# Fitting an antibody to a charged, helical surface

How does an antibody grip a surface where charged side chains lie beside small, greasy ones? Burying a charge costs water and usually calls for a polar partner, while a nearly bare stretch of helix asks for a close fit. This mostly helical site on the putative Se/S carrier protein-like domain-containing protein of Cryptobacterium curtum posed both problems. All structures and outcomes here were computed, so even plausible effects on binding remain unmeasured predictions.

Target sequence: MSSAGSALHKEHLIVPFDSTTDALALQACAQRYGLVGRLIPIPRTLSAGCGMAWKEPVAHRSLLEATLAAENLEHSAIVQMRLR

Starting antibody Fv: VH: QVQLQQSDAELVKPGASVKISCKASGYTSPPYQIHWVKQKPEQGLEWIGYIITDDGVTKYNEKFKGKATLTADKSSSTAYMQLNSLTSEDSAVYFCKMIPLDYWGQGTTLTVSS VL: DIVMTQSQKFMSTSLGNRVSVTCKASQNIITAVAWFQQKPGQSPKTLIYSATKRQSGVPDRFTGSGSGTDFTLTINNVQSEDLAEYFCQQDYQPPETFGGGTKLEIK

In silico complex, binder last:
């Protein structure tokens, strides 16, 4: 097995988006709300219209949900997953 | 209604440190961030950084790393900014601002005697 | 750093008129712009966030528009209490940066 050092998979929140517009809107406001994540290609086990998702540390669940609500962004159900 | 109450104006000597407080009251449901902004006459506004009060995570403008330290006390709904090694360039009005509700504190005037 | 430019340092208008304050970002920031009002001796007051969204309690005569690099705060039906300085700010990426401000006078 590879000895990739201390790189461990960690729990993340994944927000799938149906449209690129909503995905980019989240990226535009992430700094304002203190989100530390980024847009990623949607993981294979999820489906969404635009193929993009936001990845955020699980510790930020309340912050992420508040951001999505405050910006009135459409998205698919938030999923908790282990990712690198 | 949310209110942000900042500590009183400070007059301090060069080389000293000061700790400015920002107490949130009213609607203070976490999570929220406290941002800090410096304003000097004729020099505009500068963003210092923020702290997420729920977990203490911070982000700093690199210009202010080593100058400013942001902390928070969840139990008292109070955020703090400590400014170290003060010089006359640190004389300004400092504001806190709460995100996402976007309310500003009243400002704290810091005067560093030359 | 992203530079926010307000090319008009001073503007003058009359009661009831429409005025537009502009702000240009040095790079595409999508909609990551806020607008603030500051009266002499007071703290700033947020008017608009995310380029177009009005803060709670702000009169609907204040509107924000734009995306990308060019942003506008429009004040319709200017009132005497709108005498203030207006700032834009980008919150797209750190360090967050402010425009130089536009002072509005009511003649």

Residues are numbered sequentially along each chain, not by an antibody scheme. In the starting model, target R32 formed salt bridges with heavy-chain D102 and light-chain D91. The heavy chain covered target Y33, while the light chain lay over target A28 and hydrogen-bonded to target Q31 and E71. This design was the first running best.

## Round 1: Light-chain position 32

Mutating light-chain A to S at position 32 had a negative predicted effect. In this first binding loop, CDR-L1, alanine had rested against target A28, whereas serine hydrogen-bonded to its backbone. Polar contacts appeared elsewhere, but the heavy chain lost packing against target Y33, G34 and S62. The added bonds apparently did not repay the looser fit.

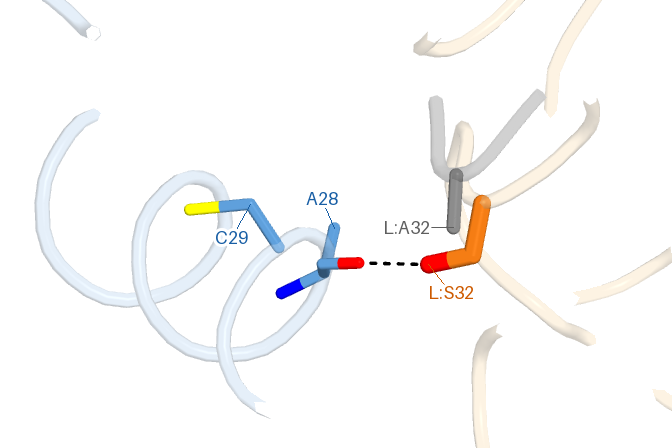
Light-chain A to S at position 32 near target A28 and C29, with the old side chain gray, the new one orange and the target blue. Throughout, dashed lines are the polar contacts of just the one model drawn; only those that persist from model to model count as bonds in the text.

## Round 2: Both chains

Heavy-chain P to W at position 100 and D to W at position 102, with light-chain A to L at position 32, came out far behind in the prediction. The original residues had contacted target Y33, R32 and A28, respectively; the mutant could not be placed reliably. Crowding was plausible, since every replacement was larger, but no single mutation could be blamed.

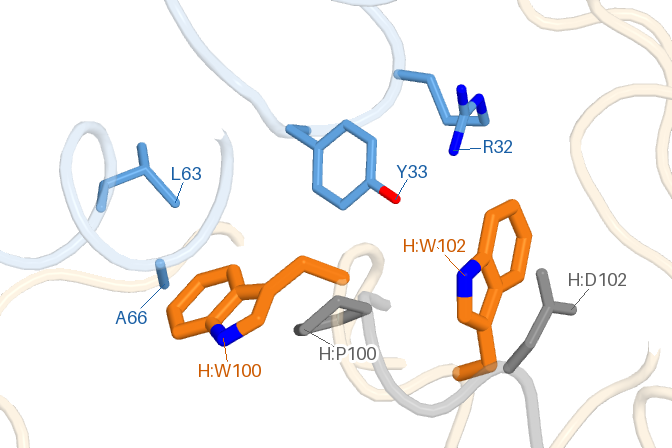
Heavy-chain P to W at position 100 and D to W at position 102, with target R32, Y33, L63 and A66.

## Round 3: Heavy-chain position 33

With heavy-chain Q to Y at position 33, the predicted effect was negative. The CDR-H1 tyrosine preserved glutamine's packing and backbone hydrogen bond with target Y33, and also reached target G34 and L63. Those contacts did not explain the setback, though the rigid ring may have fitted awkwardly.

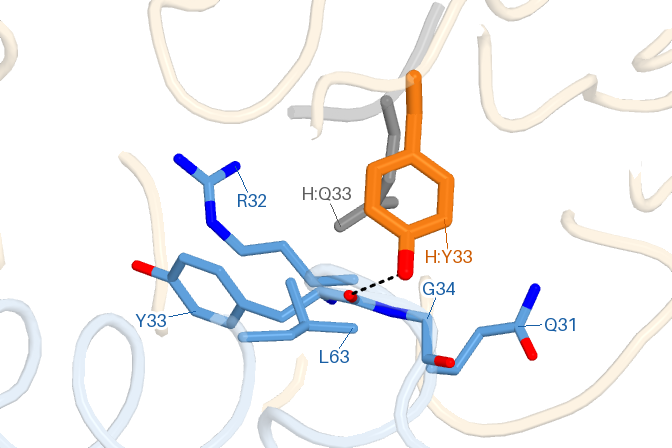
Heavy-chain Q to Y at position 33, with target Y33, G34 and L63.

## Round 4: Light-chain position 31

Light-chain T to V at position 31 came out behind in the prediction. Both residues only grazed target A28, while light-chain K53 traded packing for a salt bridge with target E71. Valine has a methyl where threonine has a hydroxyl, so that hydroxyl may have mattered to the loop or surrounding water.

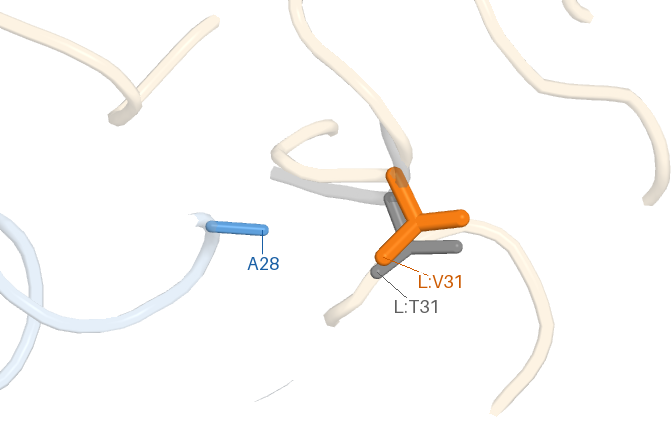
Light-chain T to V at position 31 beside target A28.

## Round 5: Heavy-chain position 102

The predicted effect of heavy-chain D to W at position 102, this time alone, was positive, making it the running best. In CDR-H3, a salt bridge to target R32 gave way to tryptophan packing against it. Light-chain S50 gained a hydrogen bond to that arginine, although light-chain Y49 loosened from it and heavy-chain Y50 from target G34. Aromatic rings suit arginine's flat, charged tip, which may have offset the lost bridge.

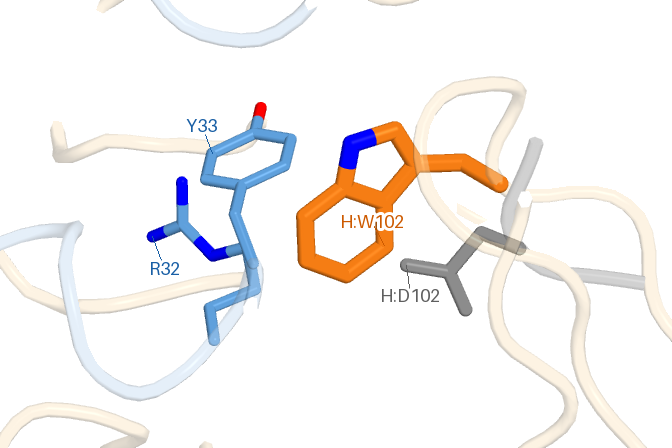
Heavy-chain D to W at position 102, with target R32 and Y33.

## Round 6: Both chains

Combining heavy-chain Y to H at position 50 with light-chain T to V at position 31 and S to T at position 50 had a strongly negative predicted effect. Histidine, like tyrosine, skimmed target Q31 and G34, and valine remained peripheral to target A28. The new threonine kept serine's hydrogen bonds to target R32 and E71 and added packing against E71. These modest changes left the large drop unexplained.

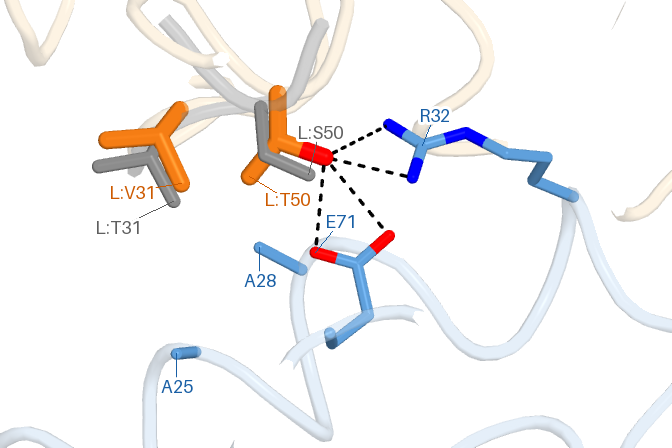
Light-chain S to T at position 50 and T to V at position 31, with target A25, A28, R32 and E71.

## Round 7: Light-chain positions 29, 30 and 96

Three light-chain mutations, I to N at position 29, I to L at position 30 and E to I at position 96, left the design far behind in the prediction. I29 had brushed target A28, I30 had covered target L24, Q27 and A28, and E96 had hydrogen-bonded to target Q31. No dependable binding arrangement emerged. Losing that polar partner or disturbing CDR-L1 could each have contributed.

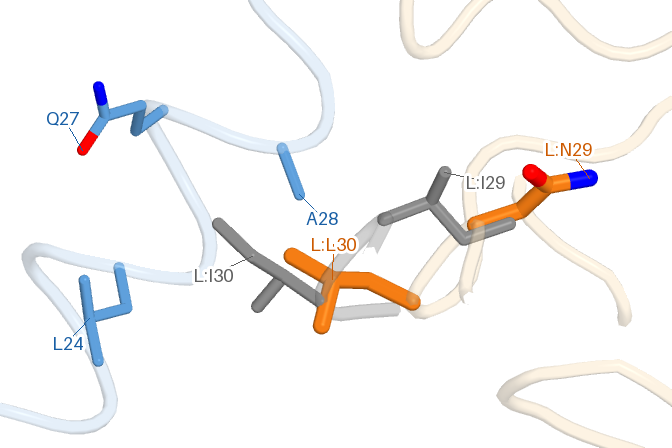
Light-chain I to L at position 30 and I to N at position 29, with target L24, Q27 and A28.

## Round 8: Light-chain position 92

Light-chain Y to F at position 92 came out ahead in the prediction and joined heavy-chain W102 in the running best. The CDR-L3 ring still lay against target A28, while heavy-chain H35 and Y50 gained packing against target R32 and G34, respectively. Alanine's methyl offers a hydroxyl nothing to bond with, so removing that group may have let the interface settle closer.

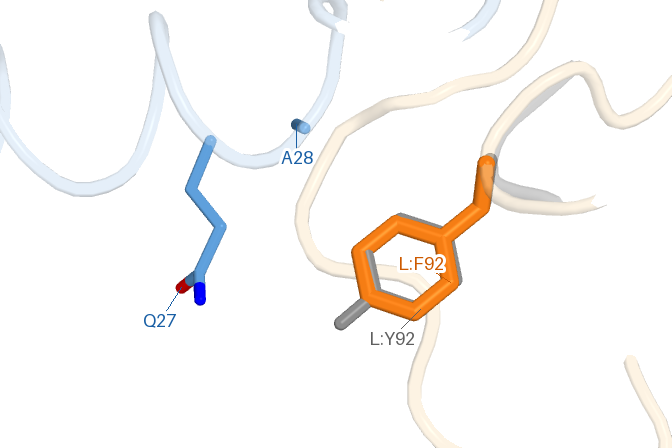
Light-chain Y to F at position 92, with target Q27 and A28.

## Round 9: Both chains

For heavy-chain H to A at position 35, with light-chain I to S at position 30 and T to M at position 31, the predicted effect was strongly negative. Histidine had lain against target R32 and hydrogen-bonded to its backbone, isoleucine had covered target L24, Q27 and A28, and threonine had grazed A28. None of the replacements held a lasting contact. The antibody shifted, making new contacts with target H60, S62 and L63 that apparently could not compensate.

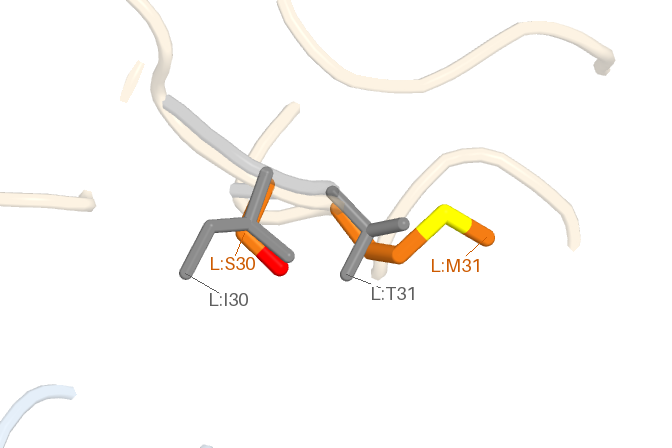
Light-chain I to S at position 30 and T to M at position 31, with the old binder laid onto the new pose and no target residue close enough to draw.

## Round 10: Light-chain position 32

Changing light-chain A to P at position 32 put the design far behind in the prediction. Alanine had sat against target A28, but with proline the complex had no trustworthy arrangement. Proline adds bulk and restricts the backbone, either of which could have upset a closely fitted loop.

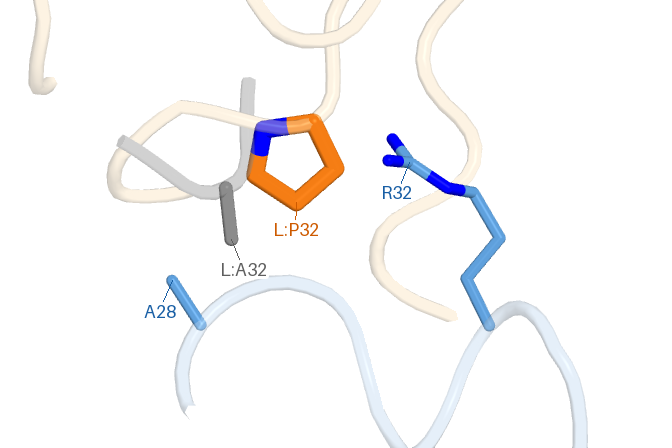
Light-chain A to P at position 32, with target A28 and R32.

## Round 11: Light-chain position 30

Light-chain I to M at position 30 had a strongly negative predicted effect. Methionine retained contact with target L24 and A28 but lost Q27. Farther away, heavy-chain H35 let go of target R32, and heavy-chain Y50 of target G34. A flexible, unbranched side chain may have seated the antibody less well than isoleucine.

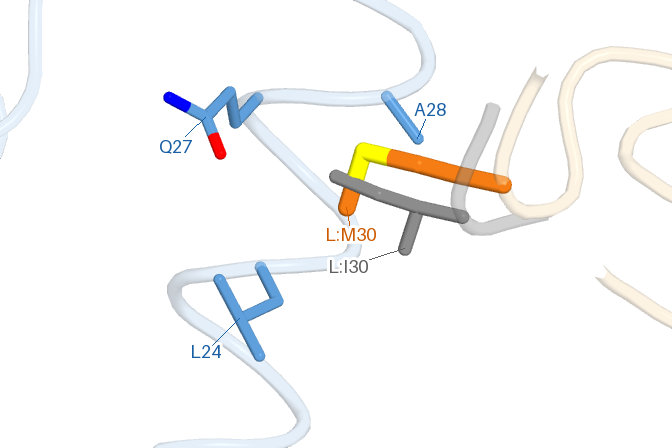
Light-chain I to M at position 30, with target L24, Q27 and A28.

## Round 12: Both chains

Heavy-chain P to V at position 100, together with light-chain I to V at position 30 and Y to W at position 49, came out far behind in the prediction. Proline had met target Y33, isoleucine had covered the patch around target A28, and the framework tyrosine had skirted target R32, A70 and E71. The mutant's placement was uncertain, leaving altered loop shape, lost packing and added bulk all possible causes.

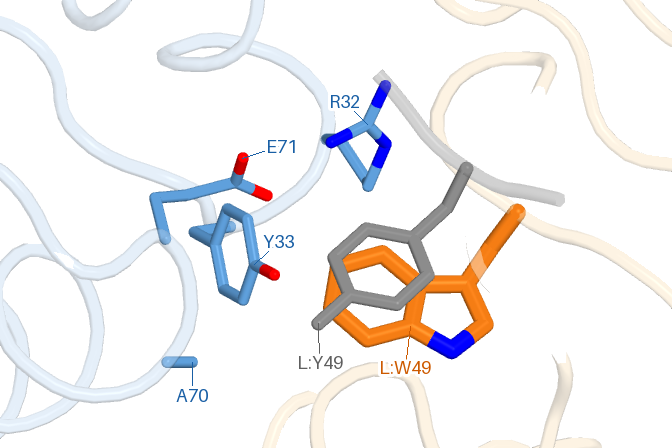
Light-chain Y to W at position 49, with target R32, Y33, A70 and E71.

## Round 13: Light-chain position 31

The prediction placed light-chain T to K at position 31 far behind. Lysine made only glancing contact with target A28, as threonine had, so the contacts offered no explanation. Together with the valine result, this suggested that a short polar residue served the loop in some indirect way.

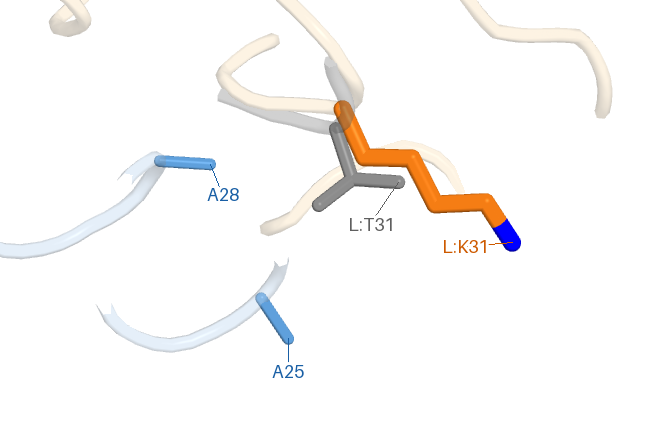
Light-chain T to K at position 31, with target A25 and A28.

## Round 14: Both chains

Heavy-chain Q to T at position 33, with light-chain I to L at position 30 and A to G at position 32, had a positive predicted effect. All three entered the running best. Threonine maintained the packing and backbone hydrogen bond with target Y33. Leucine held target Q27 and A28 while releasing L24, and glycine only brushed target A28 and R32. Smaller residues may have eased the fit, but none could be credited separately. Leucine had also appeared in round 7, so its value could depend on its companions.

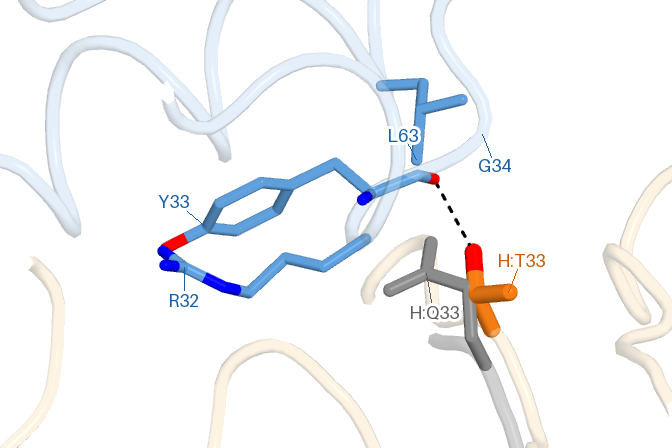
Heavy-chain Q to T at position 33, with target R32, Y33, G34 and L63.

## Round 15: Heavy-chain position 54

Heavy-chain D to E at position 54 came out about level in the prediction and was not kept. Aspartate in CDR-H2 had made no persistent target contact, and the longer glutamate just reached target S62. Extending the same charge at the rim apparently added little.

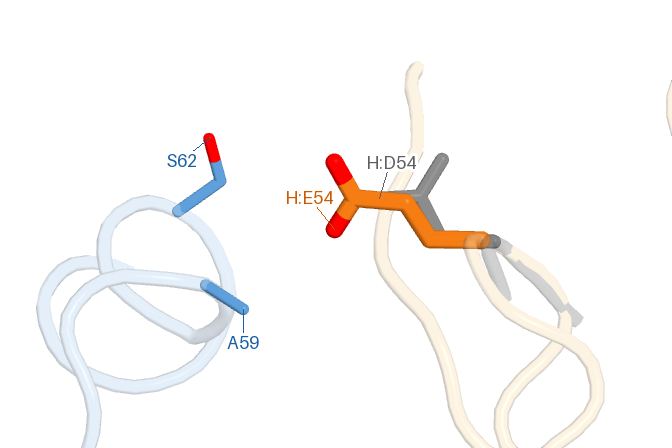
Heavy-chain D to E at position 54, with target A59 and S62.

## Round 16: Heavy-chain position 30

The predicted effect of heavy-chain P to K at position 30 was roughly neutral, so proline stayed. Neither CDR-H1 residue consistently engaged the target, which probably explained why such different chemistry was tolerated.

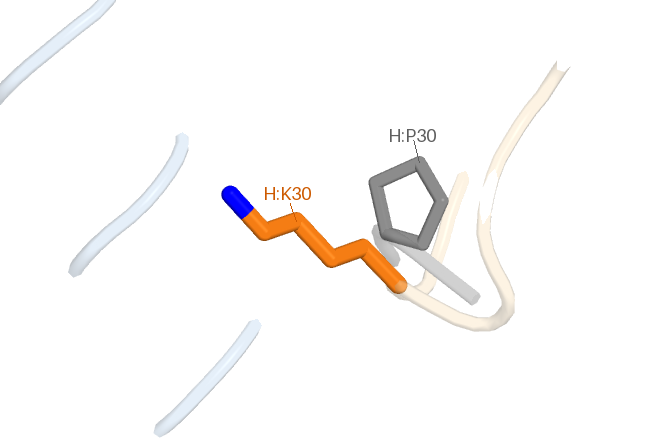
Heavy-chain P to K at position 30, with no target residue close enough to draw.

## Round 17: Heavy-chain position 102

Reverting heavy-chain W to D at position 102 came out about even in the prediction, and tryptophan was retained. Packing against target R32 disappeared without the original salt bridge returning, and light-chain Y49 lost packing against target E71. Tryptophan's earlier advantage thus seemed to depend on its surroundings, which had since changed.

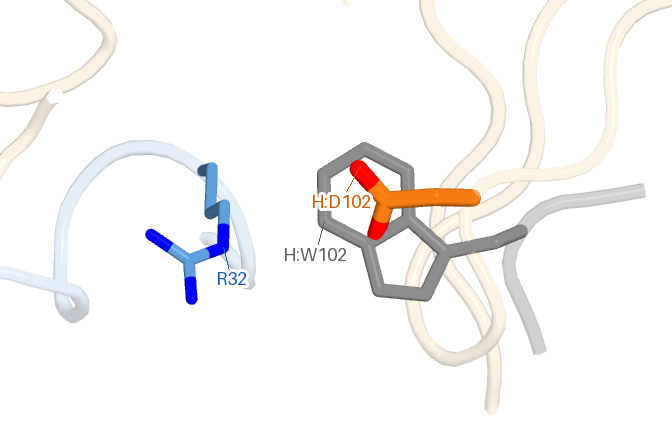
Heavy-chain W to D at position 102 beside target R32.

## Round 18: Light-chain position 91

Light-chain D to F at position 91 had a strongly negative predicted effect. The CDR-L3 aspartate had nestled against target R32 and formed a salt bridge; with phenylalanine, no convincing complex emerged. The ring probably deprived the arginine of its remaining charge partner, and may also have crowded it.

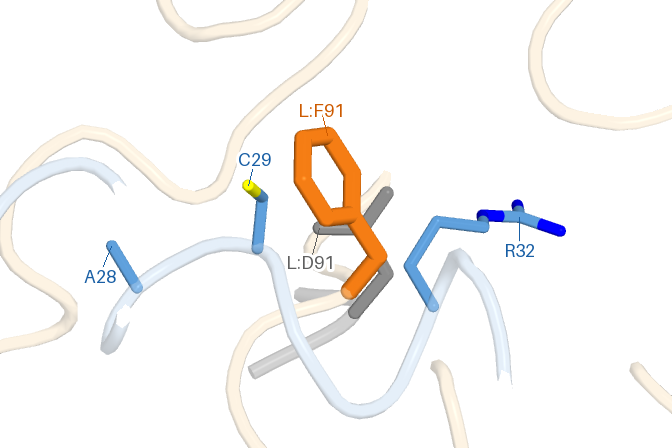
Light-chain D to F at position 91, with target A28, C29 and R32.

## What this target wants

The best design overall came from round 14 and finished far ahead of the start in the prediction, with a confidently modelled interface. It carried heavy-chain T33 and W102, plus light-chain L30, G32 and F92.

Final Fv: VH: QVQLQQSDAELVKPGASVKISCKASGYTSPPYTIHWVKQKPEQGLEWIGYIITDDGVTKYNEKFKGKATLTADKSSSTAYMQLNSLTSEDSAVYFCKMIPLWYWGQGTTLTVSS VL: DIVMTQSQKFMSTSLGNRVSVTCKASQNILTGVAWFQQKPGQSPKTLIYSATKRQSGVPDRFTGSGSGTDFTLTINNVQSEDLAEYFCQQDFQPPETFGGGTKLEIK

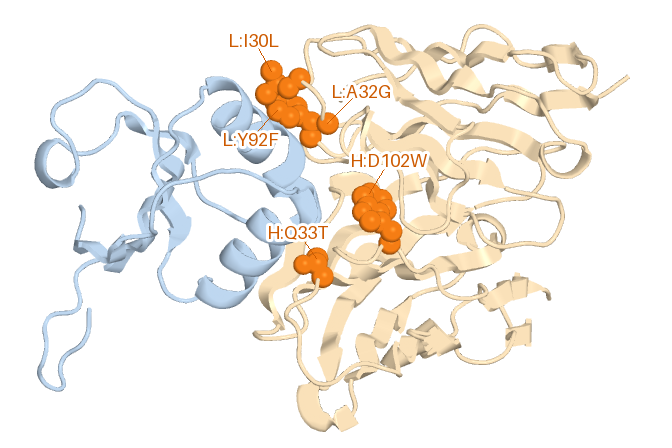
The final complex, with the target pale blue, the binder pale orange and side chains that differ from the start as orange spheres.

The predictions favored surrounding target R32 with an acid at light-chain position 91, a hydrogen-bonding serine at light-chain position 50, and heavy-chain H35 at its backbone. Tryptophan at heavy-chain position 102 helped initially but was later dispensable.

Around target A28, they favored a branched hydrophobic residue at light-chain position 30, alanine or glycine at 32, and phenylalanine over tyrosine at 92. Target Y33 was held by heavy-chain I99, P100 and a modest-sized polar residue at position 33. Light-chain E96 supplied a polar partner for target Q31, and light-chain S50 and K53 did so for target E71, though none of these was mutated alone.

The predictions argued against a ring at light-chain position 91, methionine at 30, replacing threonine at 31, and serine or proline at 32, as well as tyrosine at heavy-chain position 33. Overall, they favored a close fit with a charge partner for the arginine over simply adding contacts.